Mutating a nanobody against DecR

The target is the DNA-binding transcriptional activator DecR from Deinococci.

Target sequence: MDETDRKLLGLLQQNAHTSRAELAQAVGLSPAGVHKRLHKLHTEGYIRRTVGILDRGKLGLDLLCFLKLTFKDNLEAANLPALRRAVEGLPEVLECYTLTGSDDALLKVAVRDHVALRDFLRRFSESQQVVGRVETCIVLEEFKEGTAFPL

Starting nanobody, numbered sequentially along the chain: QVQLVESGGGLVQAGGSLRLSCAASRRLSYLLLMAWFRQAPGKEREFVAKILIYNDKTTYGDSVKGRFTISRDKGKNTVYLQMDSLKPEDTAVYYCAAIGLTYDLDSDPGYDYWGQGTQVTVSS

Structure prediction before any mutation:
Amino acid sequence: MDETDRKLLGLLQQNAHTSRAELAQAVGLSPAGVHKRLHKLHTEGYIRRTVGILDRGKLGLDLLCFLKLTFKDNLEAANLPALRRAVEGLPEVLECYTLTGSDDALLKVAVRDHVALRDFLRRFSESQQVVGRVETCIVLEEFKEGTAFPL
Amino acid sequence: QVQLVESGGGLVQAGGSLRLSCAASRRLSYLLLMAWFRQAPGKEREFVAKILIYNDKTTYGDSVKGRFTISRDKGKNTVYLQMDSLKPEDTAVYYCAAIGLTYDLDSDPGYDYWGQGTQVTVSS
């Protein structure tokens, strides 16, 4: 990946709708040259997908939470496929990670309100036997949110 | 592991006012919500009011709407129930309750913590 590719990725991280003409002008290539580079960046997986970023508040999803998970009885790496399958089936889960440190895993969850949160926790409990305890951290203020990596 | 302690109960004349307090042993930010319940002799326990800690939204039982106000003090681990226009029918033991943010996934839904209660008696 060269400096031209980095510049294209930087522009696309800010606005995926940047036209090929605008990209070409910014990097000093023909539109055909830009097309070839974009095809390579997609094919090689530097650009995984393009998505719309929605306004959570306008959708009525007023509660954004991070759920700190503790696994039952130190159930080992063999438990991870079950957790993966459970979270893939729960649309409220935006992100799921295993962690170093005192917590075993972390979920990012968006729901309408506290009633929906409790219903989600019940369904999560029913969908897997890996997690025994959840600590819910409700987001009070969102200071910074973004998807752009430094390049 | 949150302890709740009610205070402020007592005897009051009909039409009078009382303010109940519920002190939590930990910061309220460890709770999803706090609520007041009451139980008169020979009756089932009745929901009075609740407050959601994360946004301060309140909900009231029908029998107390317009007369009671639940609130909290951001500087303290305390929730209040201001009771105005009291009636003899409000006579009960008032309980503070809370739902926590730490949850064992195998437990049933319900309130996690309860206080011991404070007596409110409204004389005619």

Every structure here is computed, and so is every verdict on whether binding rises, falls or holds steady; nothing is measured.

Trial 1. The starting nanobody is our template, the best design so far. If we give it methionine in place of Leu32, alanine in place of Leu52 and arginine in place of Leu105, should we expect improvement? Prediction: no, expect a decline. In the template, Leu32 (CDR1) rests against target His114 and Arg118, and Leu52 (CDR2) against His114. Leu105 (CDR3) nestles among target Phe124, Ser125, Val131, Gly132 and Val134, with backbone hydrogen bonds to Ser125 and Gly132. The mutant cannot be placed reliably on the target. A charge in that largely nonpolar pocket is a plausible cause, though either companion mutation could contribute.

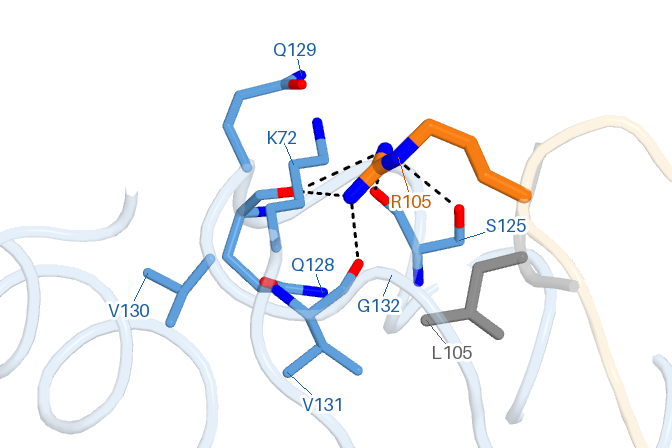
Arginine in place of Leu105 near target Ser125, Val131 and Gly132, with the old side chain gray, the new one orange and target residues blue. Throughout, dashed lines are the polar contacts of just the one model drawn; the text follows the consensus of the predictions, so the two can differ.

Trial 2. Do isoleucine in place of Leu33 and tryptophan in place of Tyr54 favour or disfavour binding? Prediction: they disfavour it. The template's Leu33 (CDR1) only grazes target His114, while Tyr54 (CDR2) lies against target Leu63 and Ile138. Tryptophan's larger ring may fit that hydrophobic patch poorly, but the mutant's modelled position is too uncertain to tell.

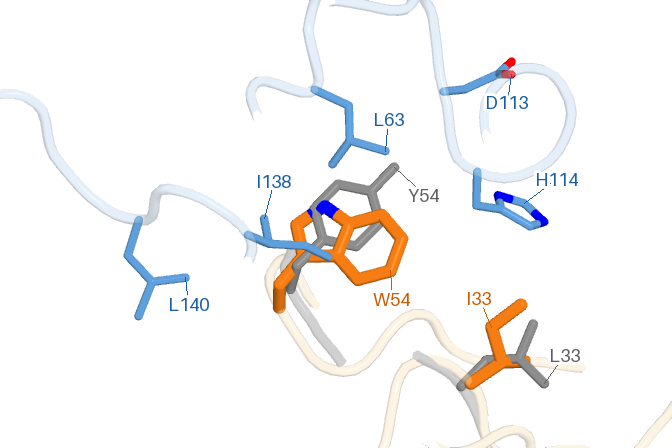
Tryptophan in place of Tyr54 and isoleucine in place of Leu33, with target Leu63, His114 and Ile138.

Trial 3. Are histidine in place of Leu52 and alanine in place of Tyr54 expected to enhance or reduce affinity? Prediction: a large reduction. These CDR2 positions normally cover target His114, Leu63 and Ile138. Histidine is more polar than leucine, and alanine lacks tyrosine's ring, so the loop probably loses much of its nonpolar contact. No dependable complex emerges.

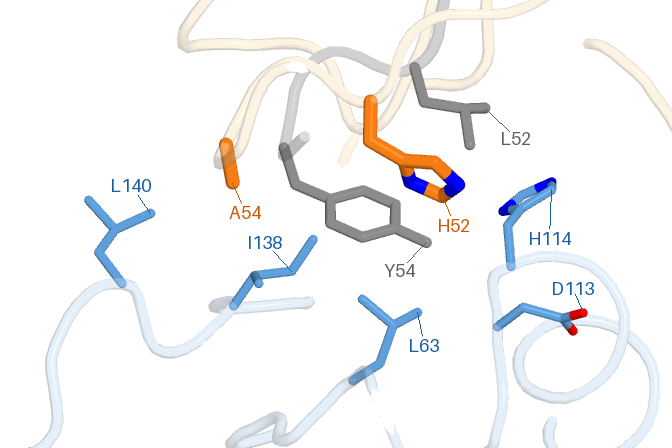
Alanine in place of Tyr54 and histidine in place of Leu52, with target Leu63, His114 and Ile138.

Trial 4. Would arginine in place of Tyr54 and leucine in place of Pro109 improve the binder? Prediction: no, expect a decline. Arginine brings a flexible, charged side chain to the position facing target Leu63 and Ile138, which offer it no compensating charge. The template's Pro109 (CDR3) just brushes target Arg118. With the mutant's placement unresolved, the two effects cannot be separated.

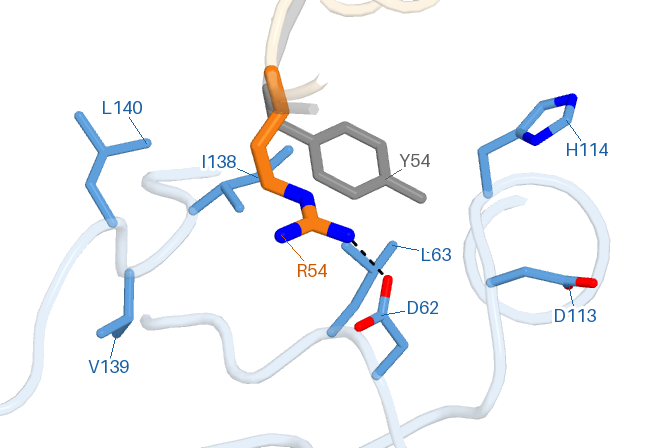
Arginine in place of Tyr54, with target Leu63, Ile138 and Leu140.

Trial 5. What do alanine in place of Leu32, leucine in place of Tyr54 and glutamate in place of Asp106 do for binding? Prediction: they strongly disfavour it. The first two shrink side chains that meet target His114 and Arg118, and Leu63 and Ile138, respectively. The template's Asp106 (CDR3) has no steady partner. Lost packing is a reasonable explanation, although the model settles on no clear arrangement.

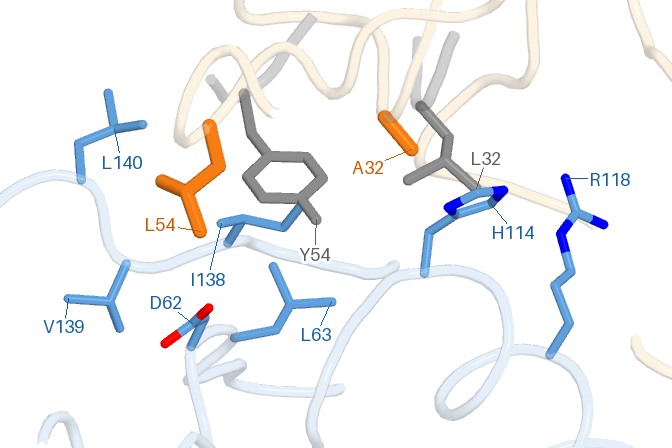
Leucine in place of Tyr54 and alanine in place of Leu32, with target Leu63, His114, Arg118 and Ile138.

Trial 6. Should phenylalanine in place of Leu52 and proline in place of Leu105 raise or lower affinity? Prediction: they should lower it sharply. Phenylalanine adds bulk beside target His114. Proline cannot reach as far as leucine into the pocket by target Phe124; it also restricts the backbone and lacks an amide hydrogen, where the template bonds to target Gly132 and Ser125. These are likely costs, but there is no trustworthy pose to confirm them.

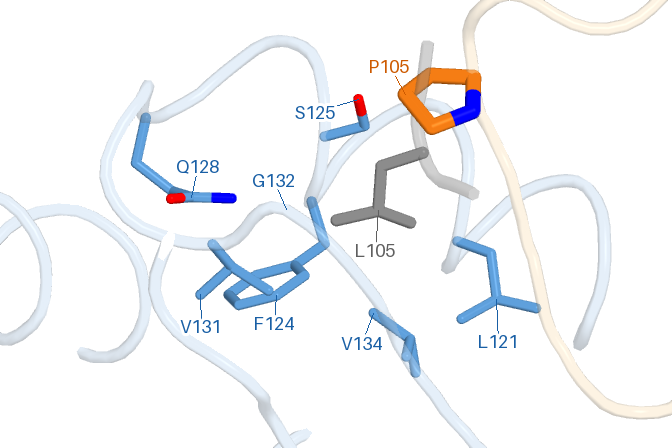
Proline in place of Leu105, with target Phe124, Ser125, Gly132 and Val134.

Trial 7. If we introduce threonine in place of Leu101 and isoleucine in place of Thr102, should the binder improve? Prediction: no, expect it to worsen. Here CDR3 runs along a target strand. Leu101 makes a backbone-to-backbone hydrogen bond with target Thr136 and leans on Thr136 and Ile138, while Thr102 meets target Arg133. Shorter, more polar threonine may cover Ile138 less well, but the mutant's contacts remain uncertain.

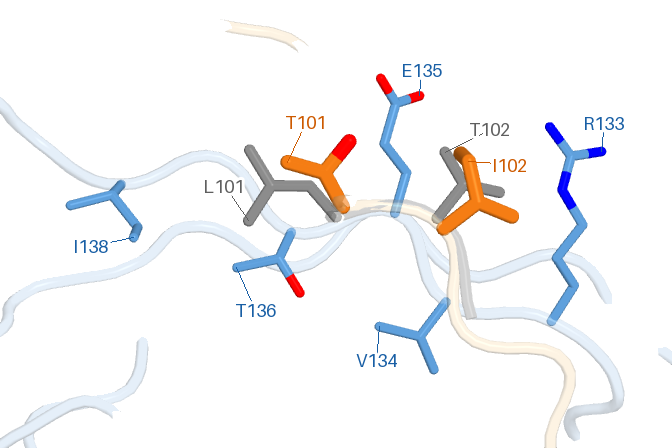
Threonine in place of Leu101 and isoleucine in place of Thr102, with target Arg133, Thr136 and Ile138.

Trial 8. Is binding helped or hindered by isoleucine in place of Tyr103 and threonine in place of Asp106? Prediction: neither. Like the tyrosine, Ile103 in CDR3 touches target Leu121 and pairs its backbone with target Val134. Position 106 still has no steady contact. This suggests that a nonpolar side chain can serve at 103 without being aromatic. The template stays unchanged.

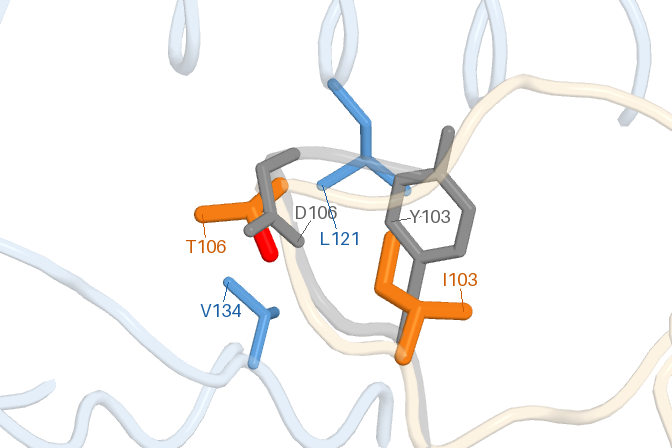
Isoleucine in place of Tyr103 and threonine in place of Asp106, with target Leu121 and Val134.

Trial 9. Are serine in place of Leu101 and glutamate in place of Gly110 expected to enhance or reduce affinity? Prediction: reduce it. Ser101 keeps the backbone bond to target Thr136 but loses the packing on Thr136 and Ile138. Glu110 in CDR3, like glycine, merely skims target Arg118. Elsewhere, binder Leu32 trades target His114 and Arg118 for Ile138, and binder Ile99 loses Arg118. That arginine gains contact with binder Tyr103 and a salt bridge to binder Asp108, which apparently do not repay the lost packing.

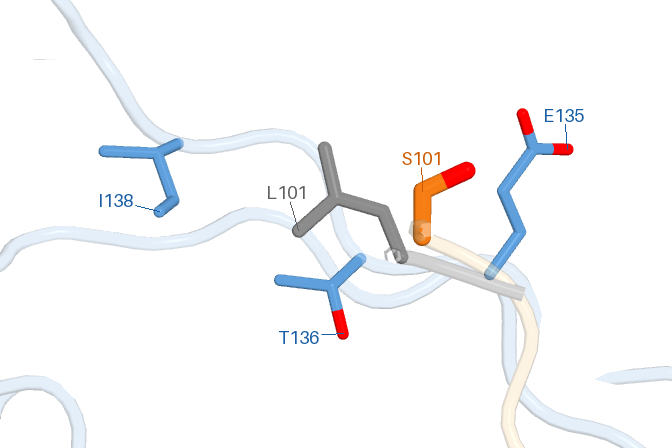
Serine in place of Leu101, with target Thr136 and Ile138.

Trial 10. Can we expect improvement from asparagine in place of Leu33, glutamate in place of Tyr54 and tyrosine in place of Gly110? Prediction: no, expect a steep decline. Glutamate puts a charge where the template covers target Leu63 and Ile138. The other two positions only graze target His114 and Arg118, but replacing a nonpolar leucine or a flexible glycine could disturb the loops. The mutant has no well-defined position on the target.

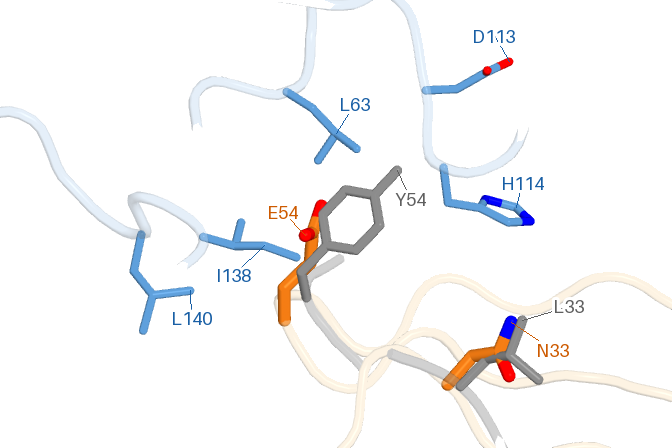
Glutamate in place of Tyr54 and asparagine in place of Leu33, with target Leu63, His114 and Ile138.

Trial 11. Do aspartate in place of Leu32, tyrosine in place of Leu101 and arginine in place of Asp104 favour binding? Prediction: they disfavour it heavily. Aspartate gives up leucine's nonpolar surface against target His114 and Arg118, and tyrosine may crowd target Thr136 and Ile138. Asp104 in CDR3 lightly touches target Gly132 and Arg133, so reversing its charge could create repulsion. The modelled complex is too uncertain to apportion blame.

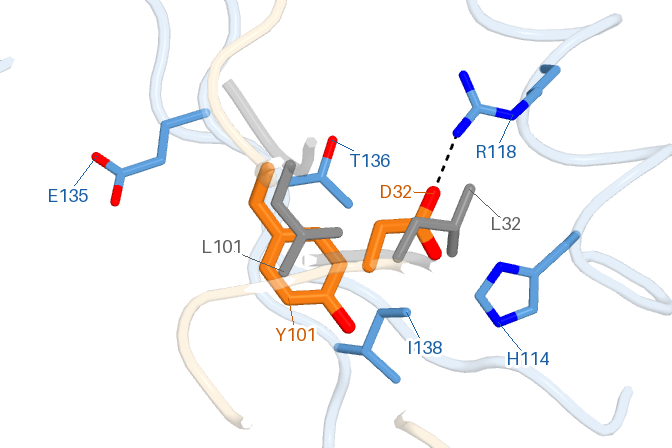
Tyrosine in place of Leu101 and aspartate in place of Leu32, with target His114, Arg118, Thr136 and Ile138.

Trial 12. Which way should affinity move with glycine in place of Leu52 and phenylalanine in place of Leu101? Prediction: far downward. Glycine removes the side chain resting on target His114. Phenylalanine keeps position 101 hydrophobic, but its rigid ring may not suit the space by target Thr136 and Ile138. Again, no reliable binding arrangement appears.

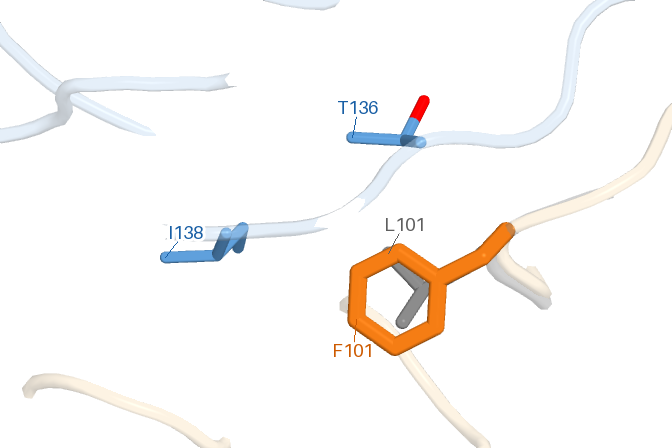
Phenylalanine in place of Leu101, with target Thr136 and Ile138.

Trial 13. If we introduce valine in place of Thr102 and leucine in place of Pro109, should the binder improve? Prediction: yes, improvement is expected. Valine swaps threonine's hydroxyl for a methyl group, keeps the contact with target Arg133 and adds Glu135. Leu109 lies against target Arg118 and Arg122, where proline scarcely reached Arg118. Both probably exploit the nonpolar stems of these charged residues, though neither can claim the gain alone. Leucine's presence here also casts suspicion on Arg54 in trial 4. This design becomes the template.

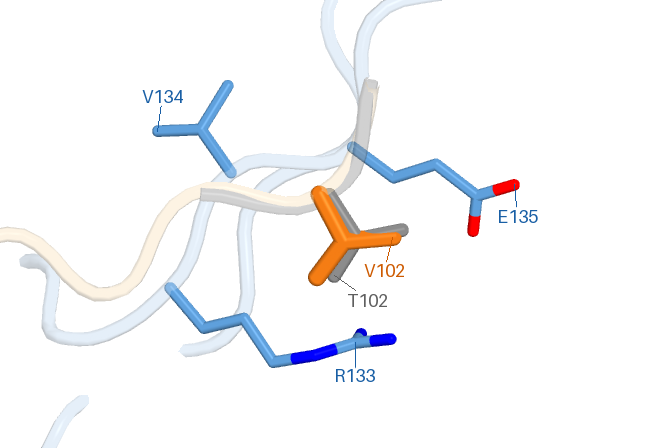
Valine in place of Thr102, with target Arg133, Val134 and Glu135.

Trial 14. Do tyrosine in place of Ile99 and arginine in place of Leu101 favour or disfavour binding? Prediction: they strongly disfavour it. The template's Ile99 (CDR3) sits against target Arg118, and Leu101 against Thr136 and Ile138. Both replacements are larger and more polar, so crowding or a poorly accommodated charge may be responsible. The mutant cannot be positioned with confidence.

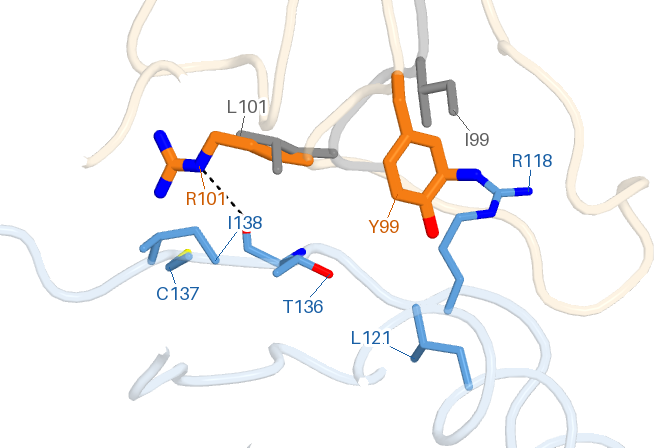
Arginine in place of Leu101 and tyrosine in place of Ile99, with target Arg118, Thr136 and Ile138.

Trial 15. Are phenylalanine in place of Tyr103 and aspartate in place of Leu109 expected to enhance or reduce affinity? Prediction: reduce it greatly. Phe103 retains target Leu121 and the backbone bond to Val134, and adds contact with Arg118. Asp109 forms a salt bridge with target Arg122 but gives up leucine's packing on both arginines, and binder Leu32 also loses Arg118. Since position 103 keeps its contacts, aspartate is the likelier cause: an exposed charge pair may be worth less than the nonpolar contact it replaces.

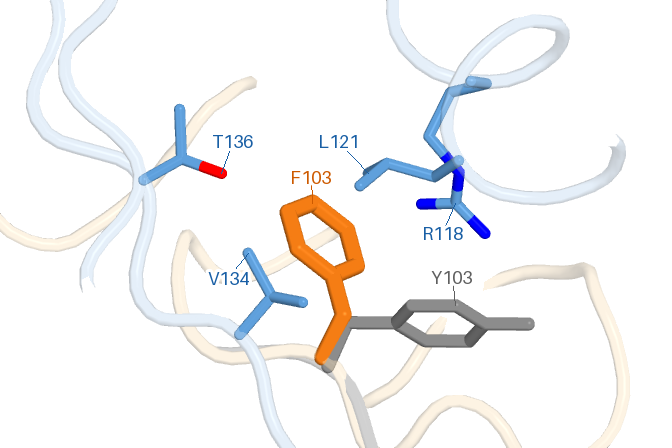
Phenylalanine in place of Tyr103, with target Arg118, Leu121 and Val134.

Trial 16. Would valine in place of Met34 and phenylalanine in place of Lys50 make a better binder? Prediction: yes, expect improvement. Lys50 (CDR2) hydrogen-bonds to target His114, whereas Phe50 packs against it. The ring may suit a histidine already flanked by binder Leu32 and Leu52. Position 34 (CDR1) has no steady target contact before or after, though an indirect contribution is possible. Both mutations join the template.

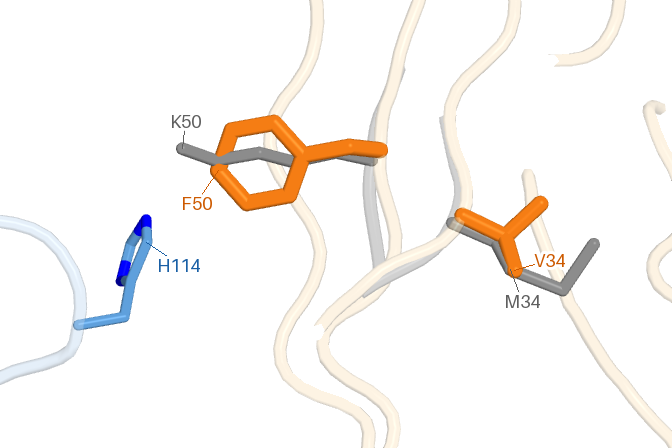
Phenylalanine in place of Lys50 and valine in place of Met34, with target His114.

Trial 17. Is binding favoured or disfavoured by arginine in place of Lys57, glycine in place of Asp106 and arginine in place of Ser107? Prediction: it is favoured. In the current template, Asp106 has a salt bridge with target Lys72. Gly106 exchanges it for a backbone hydrogen bond to target Ser125, perhaps helped by glycine's flexibility. Positions 57 (CDR2) and 107 (CDR3) have no steady target contact before or after, so the contacts do not reveal their share. All three mutations are kept.

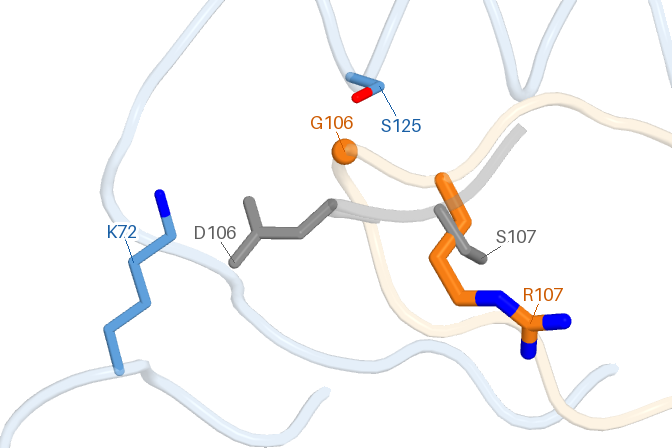
Glycine in place of Asp106 and arginine in place of Ser107, with target Lys72 and Ser125.

The best design overall combines the mutations of trials 13, 16 and 17. It is predicted to be far better than the starting nanobody, and its interface is modelled with confidence.

Final sequence: QVQLVESGGGLVQAGGSLRLSCAASRRLSYLLLVAWFRQAPGKEREFVAFILIYNDRTTYGDSVKGRFTISRDKGKNTVYLQMDSLKPEDTAVYYCAAIGLVYDLGRDLGYDYWGQGTQVTVSS

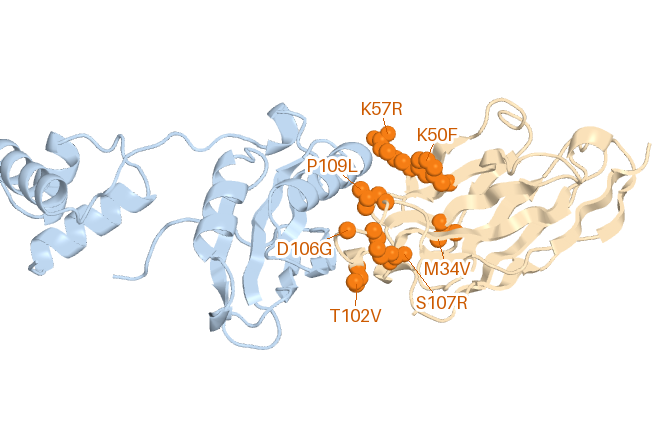
The whole final complex, with the target pale blue, the binder pale orange and the side chains that differ from the start as orange spheres.

What does DecR want from a binder? The predictions favour a CDR3 that follows the target strand, with the backbones of binder residues 101, 103 and 105 bonded to target Thr136, Val134 and Gly132. They favour leucine at 101, valine at 102, tyrosine or isoleucine at 103 against target Leu121, and leucine at 105 in the pocket by target Phe124. In the final model, binder Asp104 adds a salt bridge to target Arg133, and Gly106 bonds to target Ser125.

On the neighbouring helix, the predictions favour nonpolar packing even against polar residues: binder Leu32, Phe50 and Leu52 around target His114, binder Leu32, Ile99 and Leu109 on Arg118, and Leu109 on Arg122 too. Binder Tyr54 covers target Leu63 and Ile138.

Every design that changes binder position 32, 52, 54, 99, 101 or 105 is predicted to be worse, although each carries several mutations, so individual blame is uncertain. The predictions argue against shrinking, enlarging or charging those side chains, and against trading nonpolar packing for a salt bridge.